# A nanobody against trigger factor

Our target is the FKBP-type PPIase domain of trigger factor from Leptospira borgpetersenii serovar Hardjo-bovis.

Target sequence: GDIIDMEYTVCEKGQEPKNASNTSNDYHLGHENNLKGFDENLYGLGVGDRKEFSHTFPEDYLQNEVAGKTFEYSVTIKALYVNILP

Starting nanobody, numbered sequentially along the chain: QVQLQESGGGLVQAGGSLRLSCAASGRTFILNTMGWFRKAPGKEREFVAAINFMAGRIYYADSVKGRFAFSRDNAKNTVYLQMNSLKPEDTAVYYCVASPNLGRVSYDAERYDYWGQGTQVTVSS

This is the structural model for those sequences.
């Protein structure tokens, strides 16, 4: 899958959004260790695209403060690279 | 957005043990990686150990594997590094690190957004 650099914001559902963004560089779309259900929201986006979506974390997620909760994301694609795997 | 505070460093004889702690505060829910780097005089910052929350996996540097044990307390946003069988070459400032990067664990110090102030570990022969 492709590799992207993105910026994103995230807040728990029902909480007021914050302006602080996080950088996530070298993200490998479709990698088997990626959070299940997350990458479906990112396919088809090009550089400069922004997409808002919700994600519900599994109940057994390792961070207790995150497990089972729904978070709202706003992602902006900053760079896109083709990853040609062997 | 996140603050990290280390504790547990000190002076110990070779063969001894220390346990480092790092407490995270602030918007900790954004973190995907928490871990440890170390910096010895005259050397580059070196990856020691980290957990990747999305993968559910703990990673260790080869130089510490089998001697150091990483653990965490999910309820307190605290990670630990149990350091056993310490050697003089383990002498360094140990830094707690964290990142909201959604990708894989990185061994490059430049890929970590949040750093604690560091705690000195000195191993005497």
């Amino acid at each position: 899958g492709d590799i992207i650099d993105m910026e994103y914001t995230v807040c728990e559902k029902g909480q007021e959004p914050k302006n602080a963004s996080n950088t996530s560089n070298d993200y490998h779309l479709g990698h088997e260790n990626n959070l299940k259900g997350f990458d479906e929201n990112l396919y088809g986006l090009g550089v400069g695209d922004r997409k808002e979506f919700s994600h519900t974390f599994p109940e057994d997620y390792l961070q207790n403060e995150v497990a089972g909760k729904t978070f709202e994301y706003s992602v902006t694609i900053k760079a896109l690279y083709v990853n040609i795997l062997p | 957005q996140v603050q990290l505070q280390e504790s547990g460093g000190g002076l110990v004889q070779a063969g001894g043990s220390l346990r480092l702690s790092c407490a995270a505060s602030g918007r900790t829910f954004i973190l995907n990686t928490m871990g440890w780097f170390r910096k010895a005089p005259g050397k580059e910052r070196e990856f020691v150990a980290a957990i990747n929350f999305m993968a559910g996996r703990i990673y260790y540097a080869d130089s510490v594997k089998g001697r150091f044990a990483f653990s965490r307390d999910n309820a307190k946003n605290t990670v630990y590094l149990q350091m056993n069988s310490l050697k003089p070459e383990d002498t360094a400032v140990y830094y707690c690190v964290a990142s909201p990067n959604l990708g894989r664990v990185s061994y490059d110090a430049e890929r970590y957004d949040y750093w604690g102030q560091g705690t000195q570990v000195t191993v005497s022969s």

Every structure and effect on binding here is computed rather than measured.

## The CDR2 tip and its neighboring loops

Let's begin with M54P. The binder's methionine rests on target L35, and its backbone hydrogen-bonds to target Y61. In this binder, M54P boosts predicted binding. Proline keeps the L35 contact but gives up the hydrogen bond, so perhaps a stiffer loop repays that loss. This mutant becomes our incumbent, the design we build on until another beats it.

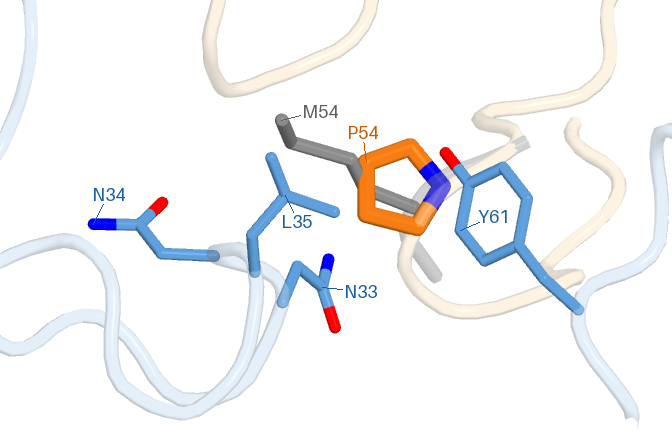
M54P near target L35 and Y61, with the old side chain gray, the new one orange and target residues blue. Throughout, dashed lines are the polar contacts of just the one model drawn; the text goes by what most predictions agree on, which may be fewer bonds.

Next door, A55I replaces an alanine lying against target N33. The A55I mutant shows poorer predicted binding. Isoleucine finds no partner beyond N33, and its branched bulk may sit awkwardly beside that polar residue. We keep alanine.

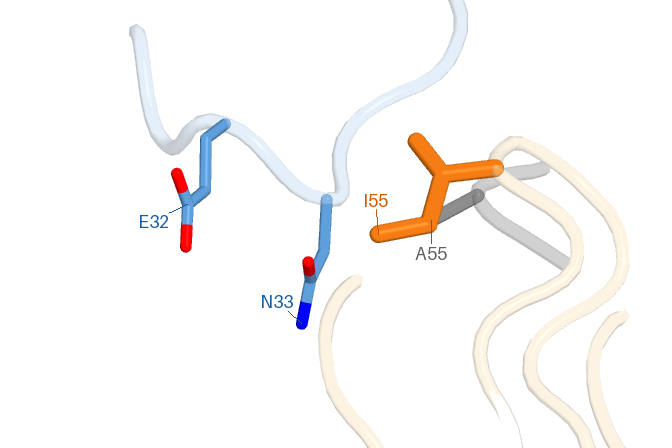
A55I beside target E32 and N33.

Now take F29A, L31P, P100R and G103Y together. On the target, V10, F71 and E65 meet the phenylalanine, Y8 and N22 meet the proline, Q63 grazes the leucine and Y27 grazes the glycine. Compared with the incumbent, this mutant shows a large loss of predicted affinity. It cannot be placed reliably on the target, so we discard it without blaming any one mutation.

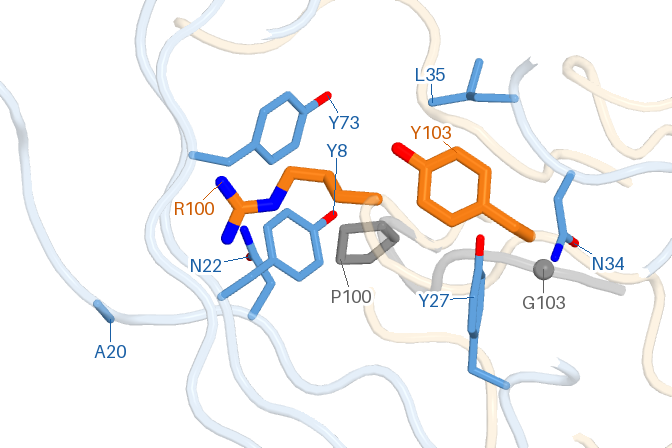
G103Y and P100R, laid onto the incumbent's pose near target Y8, N22 and Y27.

Another combination is F29Y, L31I, I51L and F53Y. Binder F29 and L31 sit as just described, I51 brushes target L62, and F53 leans on target Y61 and Q63. The predicted outcome for target engagement is an improvement. Y29 and I31 preserve their predecessors' contacts, while L51, Y53 and framework R72 now press against target L62. Better burial of that leucine may help, though the credit belongs to the group. We carry all four forward.

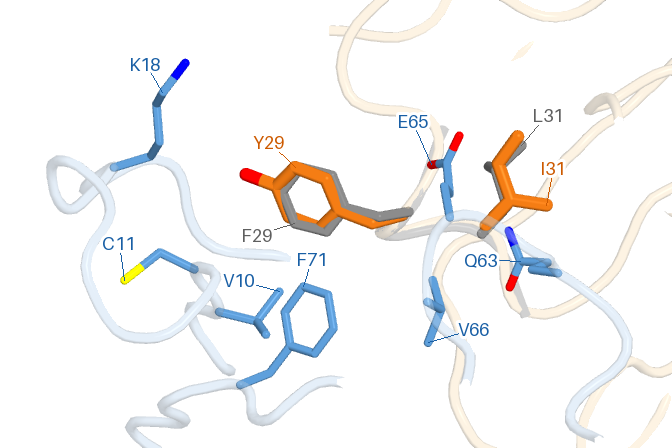
F29Y and L31I near target V10, Q63, E65 and F71.

## The CDR3 arginines

R111K changes an arginine that only skims target N25 and D26. In this binder, it does not appreciably alter predicted binding. Lysine makes no lasting contact, which suggests a peripheral position. The incumbent stands.

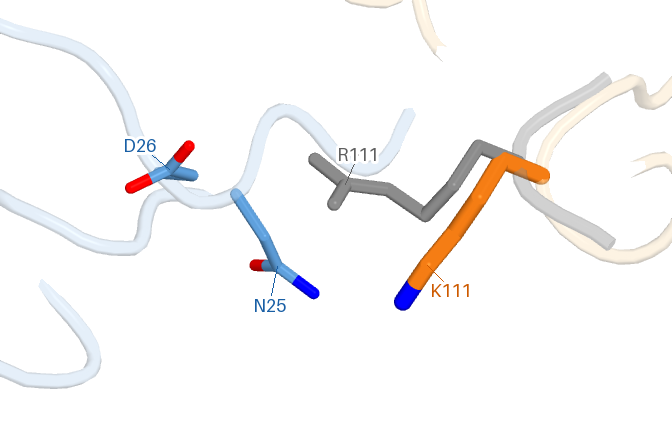
R111K near target N25 and D26.

What about R104N, where the arginine forms a salt bridge with target D26? This mutant shows essentially unchanged predicted binding. Asparagine instead hydrogen-bonds to target N33, as does binder Y59, and framework N74 reaches target L62. These contacts may compensate, or the salt bridge may be worth little. R104 stays.

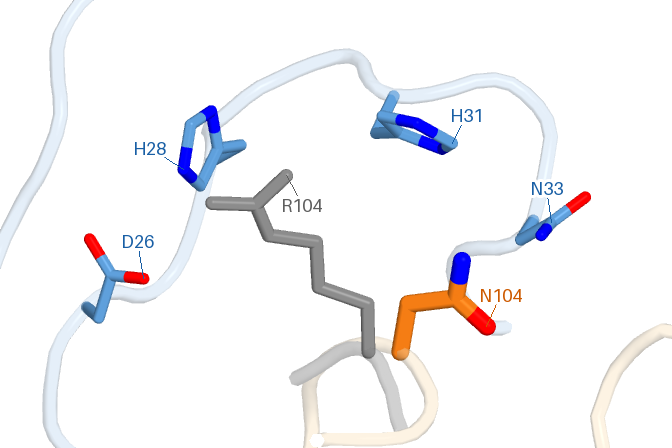
R104N near target D26, H28, H31 and N33.

## CDR1 and the Q63 loop

Y29F removes the hydroxyl from a tyrosine whose ring lies on target V10 and F71 and whose backbone bonds to target E65. Against the incumbent, predicted affinity falls sharply. CDR1 rearranges: the F29 backbone bonds to target Q63, binder I30 takes over the hydrophobic patch, and binder R27 loses target V10 and K18. Phenylalanine occupied that patch in the starting design, so any role for the hydroxyl in positioning the loop probably depends on the surrounding sequence. We keep tyrosine.

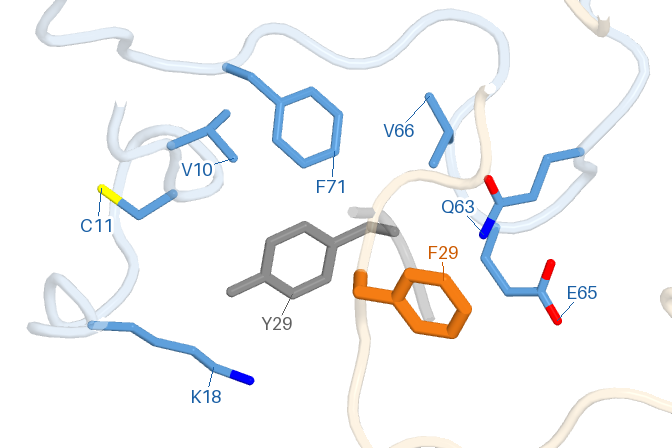
Y29F near target V10, Q63, E65 and F71.

I31R changes a residue in only glancing contact with target Q63. The predicted outcome is a large loss, with no dependable placement of the binder. A long, charged side chain may be hard to accommodate here, but we have no contacts to confirm that. I31 stays.

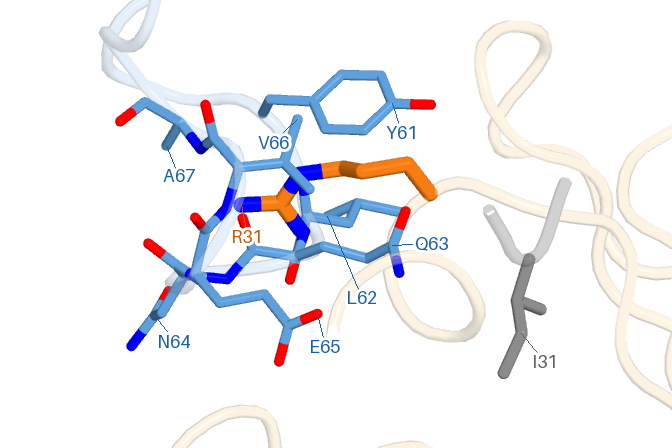
I31R, laid onto the incumbent's pose near target Q63, N64 and E65.

## CDR3 along the D26 strand

G103M adds a side chain where glycine lightly touches target S24 and Y27. In this binder, it reduces predicted binding. Methionine does settle against target D26, Y27 and H28, so contacts alone don't explain the loss. The loop may need glycine's backbone freedom, and we retain it.

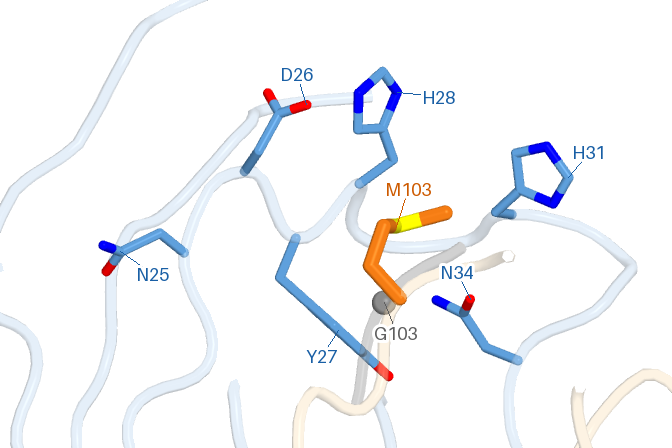
G103M beside target D26, Y27 and H28.

R104H revisits the arginine paired with target D26. The mutant shows about the same predicted binding. Histidine hydrogen-bonds to target H31 instead, again suggesting that the salt bridge is replaceable. The incumbent holds.

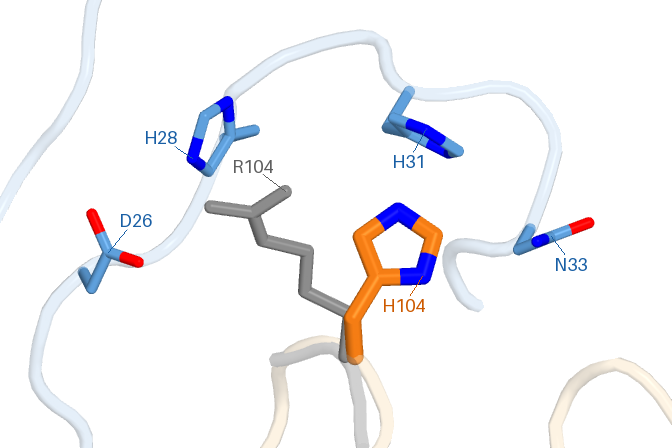
R104H near target D26, H28 and H31.

## Across the three loops

Consider Y53F, P54G, P100T and R104I together. Binder Y53 covers target Y61, L62 and Q63, P54 meets target L35, P100 meets target Y8 and N22, and R104 pairs with target D26. Relative to the incumbent, this mutant loses a great deal of predicted affinity. F53 lets go of L62, G54 only grazes its neighbors, and I104 trades the salt bridge for target H28 and H31. T100 keeps proline's contacts, but binder N101 loses its hydrogen bond to target S24. The damage may be shared, and we adopt none of these.

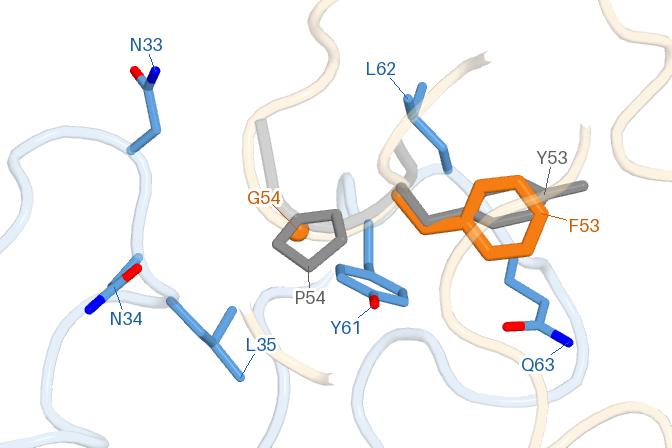
Y53F and P54G near target L35, Y61, L62 and Q63.

I31L restores the original leucine where isoleucine brushes target Q63. The predicted outcome is no real change. Leucine touches Q63 just as lightly, so L31I probably contributed little to the earlier gain. We stay with isoleucine.

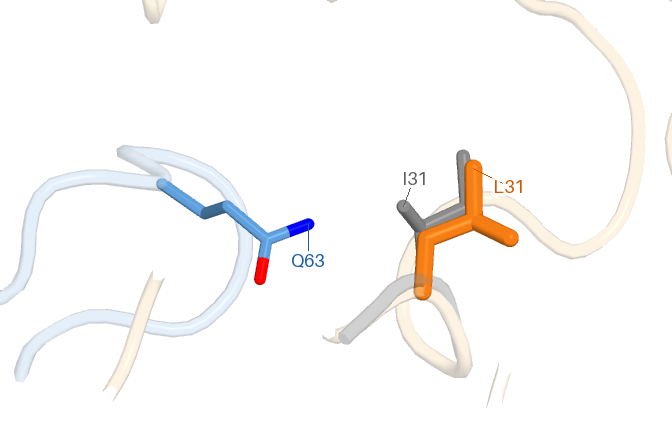
I31L beside target Q63.

Now combine Y29F, L51I, P54M and P100G. On the target, the old residues rest on V10 and F71, on L62, on L35 and on N22, respectively. In this binder, the combination greatly reduces predicted binding. M54 adds contacts, but I51 draws back from L62, G100 loses N22, and CDR1 rearranges much as it did with Y29F alone. That mutation could suffice to explain the loss, though the others may contribute. The incumbent stands.

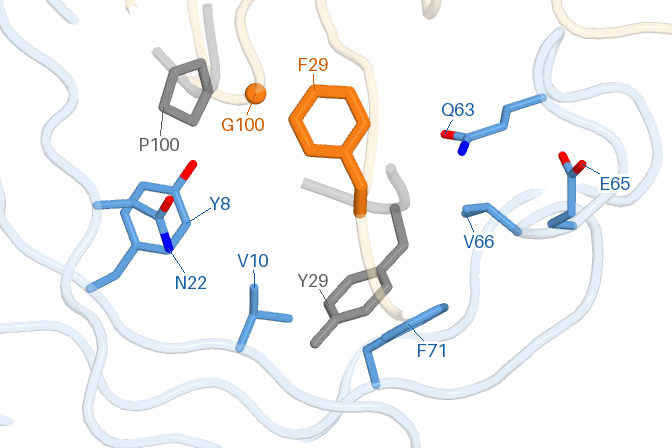
Y29F and P100G near target Y8, V10, N22 and F71.

## CDR2 around L62

G56R replaces a glycine just within reach of target L62. The G56R mutant shows better predicted binding. Arginine lies along L62 and hydrogen-bonds to the backbone of target D60, while the binder's I31 backbone gains a bond to target Q63. Arginine probably suits this spot because its hydrocarbon stem can cover leucine while its tip reaches a carbonyl. This is our new incumbent.

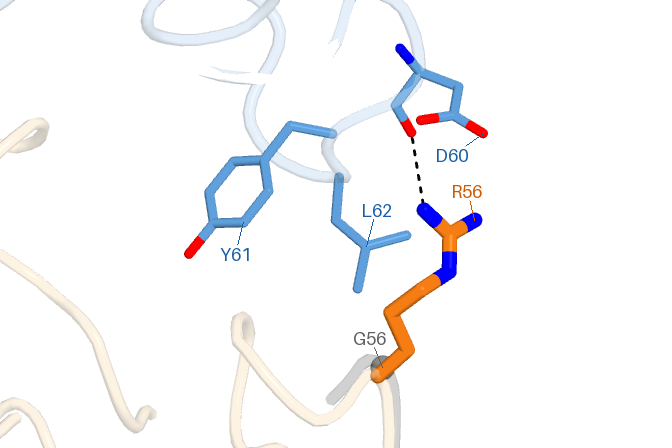
G56R beside target D60, Y61 and L62.

Y59G removes a ring that has no consistent contact with the target. Compared with the incumbent, the mutant loses predicted affinity. Glycine makes no steady contact either, but binder L51 slips off target L62 and the new bond to target Q63 disappears. The tyrosine may support the loops indirectly, and we keep it.

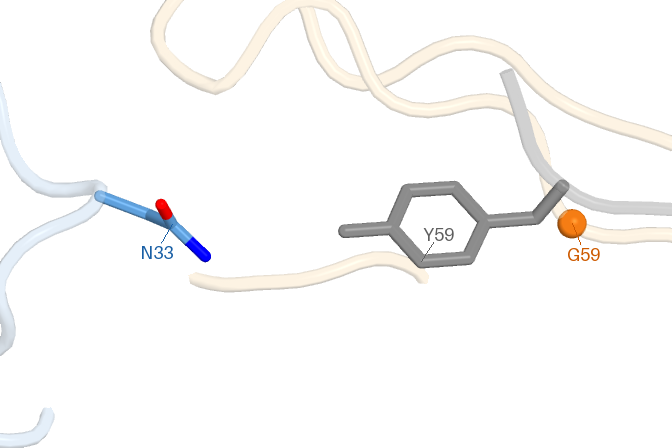
Y59G with target N33.

L51P changes a leucine nestled against target L62. The predicted outcome for engagement is a large loss. Proline has no stable partner, and binder Y53 comes away from target Y61 and Q63. Proline likely distorts the base of CDR2, so leucine stays.

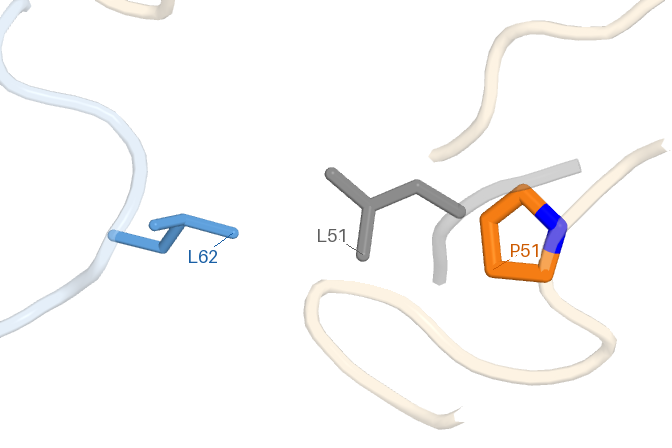
L51P with target L62.

## CDR3 around S24

L102F enlarges a leucine tucked among target M6, Y8, S24, Y27 and F38. Here the mutation reduces predicted binding. Phenylalanine keeps the backbone bond to S24 and reaches target L35 and Y73, but no longer fits against M6 or S24. The pocket seems to prefer leucine's shape, and we retain it.

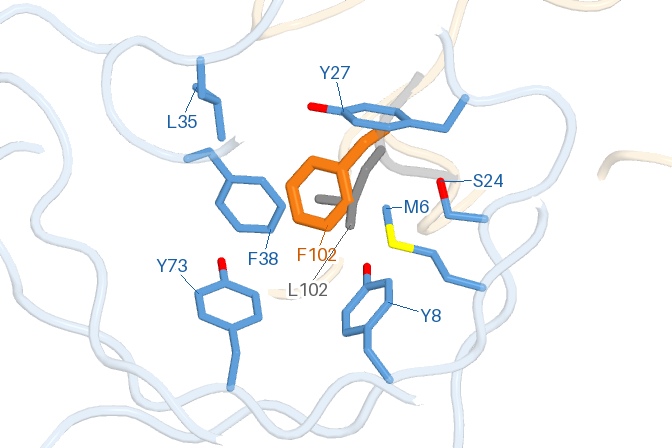
L102F among target M6, Y8, Y27, F38 and Y73.

N101L replaces an asparagine that hydrogen-bonds to target S24 and to the backbone of target N25. The mutant shows much poorer predicted binding. Leucine still touches S24, but its side chain can make neither bond, which probably explains the drop. We keep asparagine.

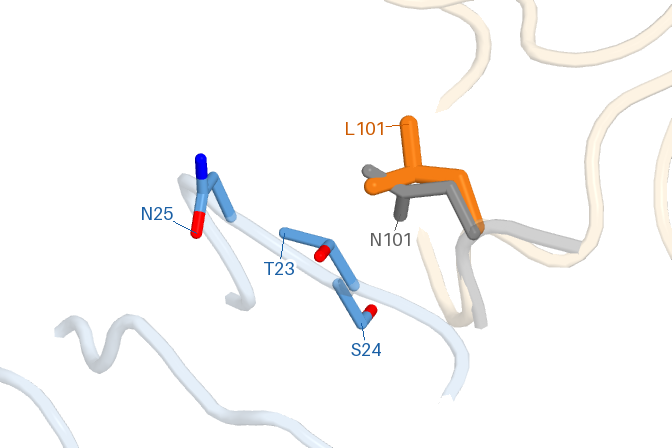
N101L beside target T23, S24 and N25.

## The whole interface

The best design carries F29Y, L31I, I51L, F53Y, M54P and G56R, and its predicted binding is far better than the starting nanobody's.

Final sequence: QVQLQESGGGLVQAGGSLRLSCAASGRTYIINTMGWFRKAPGKEREFVAALNYPARRIYYADSVKGRFAFSRDNAKNTVYLQMNSLKPEDTAVYYCVASPNLGRVSYDAERYDYWGQGTQVTVSS

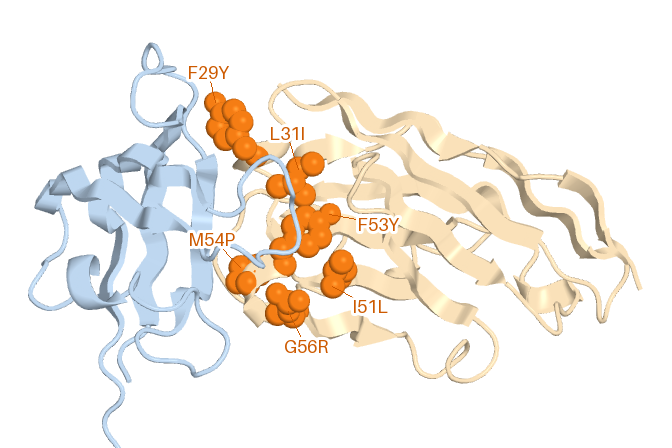
The final complex, with the target pale blue, the binder pale orange and side chains that differ from the start as orange spheres.

So what does this target want? In CDR3, the predictions favor asparagine at 101 to hydrogen-bond with the target's strand, leucine at 102 for the largely aromatic pocket, and glycine at 103. In CDR1, they favor tyrosine at 29 over target V10 and F71, with isoleucine or leucine at 31. In CDR2, they favor surrounding target L62 with L51, Y53 and R56, alongside proline at 54, a small residue at 55 and the apparently supporting Y59.

Binder positions 104 and 111 tolerate the polar replacements tried. The predictions argue against arginine at 31, proline at 51, extra bulk at 55, 102 or 103, and a nonpolar side chain at 101.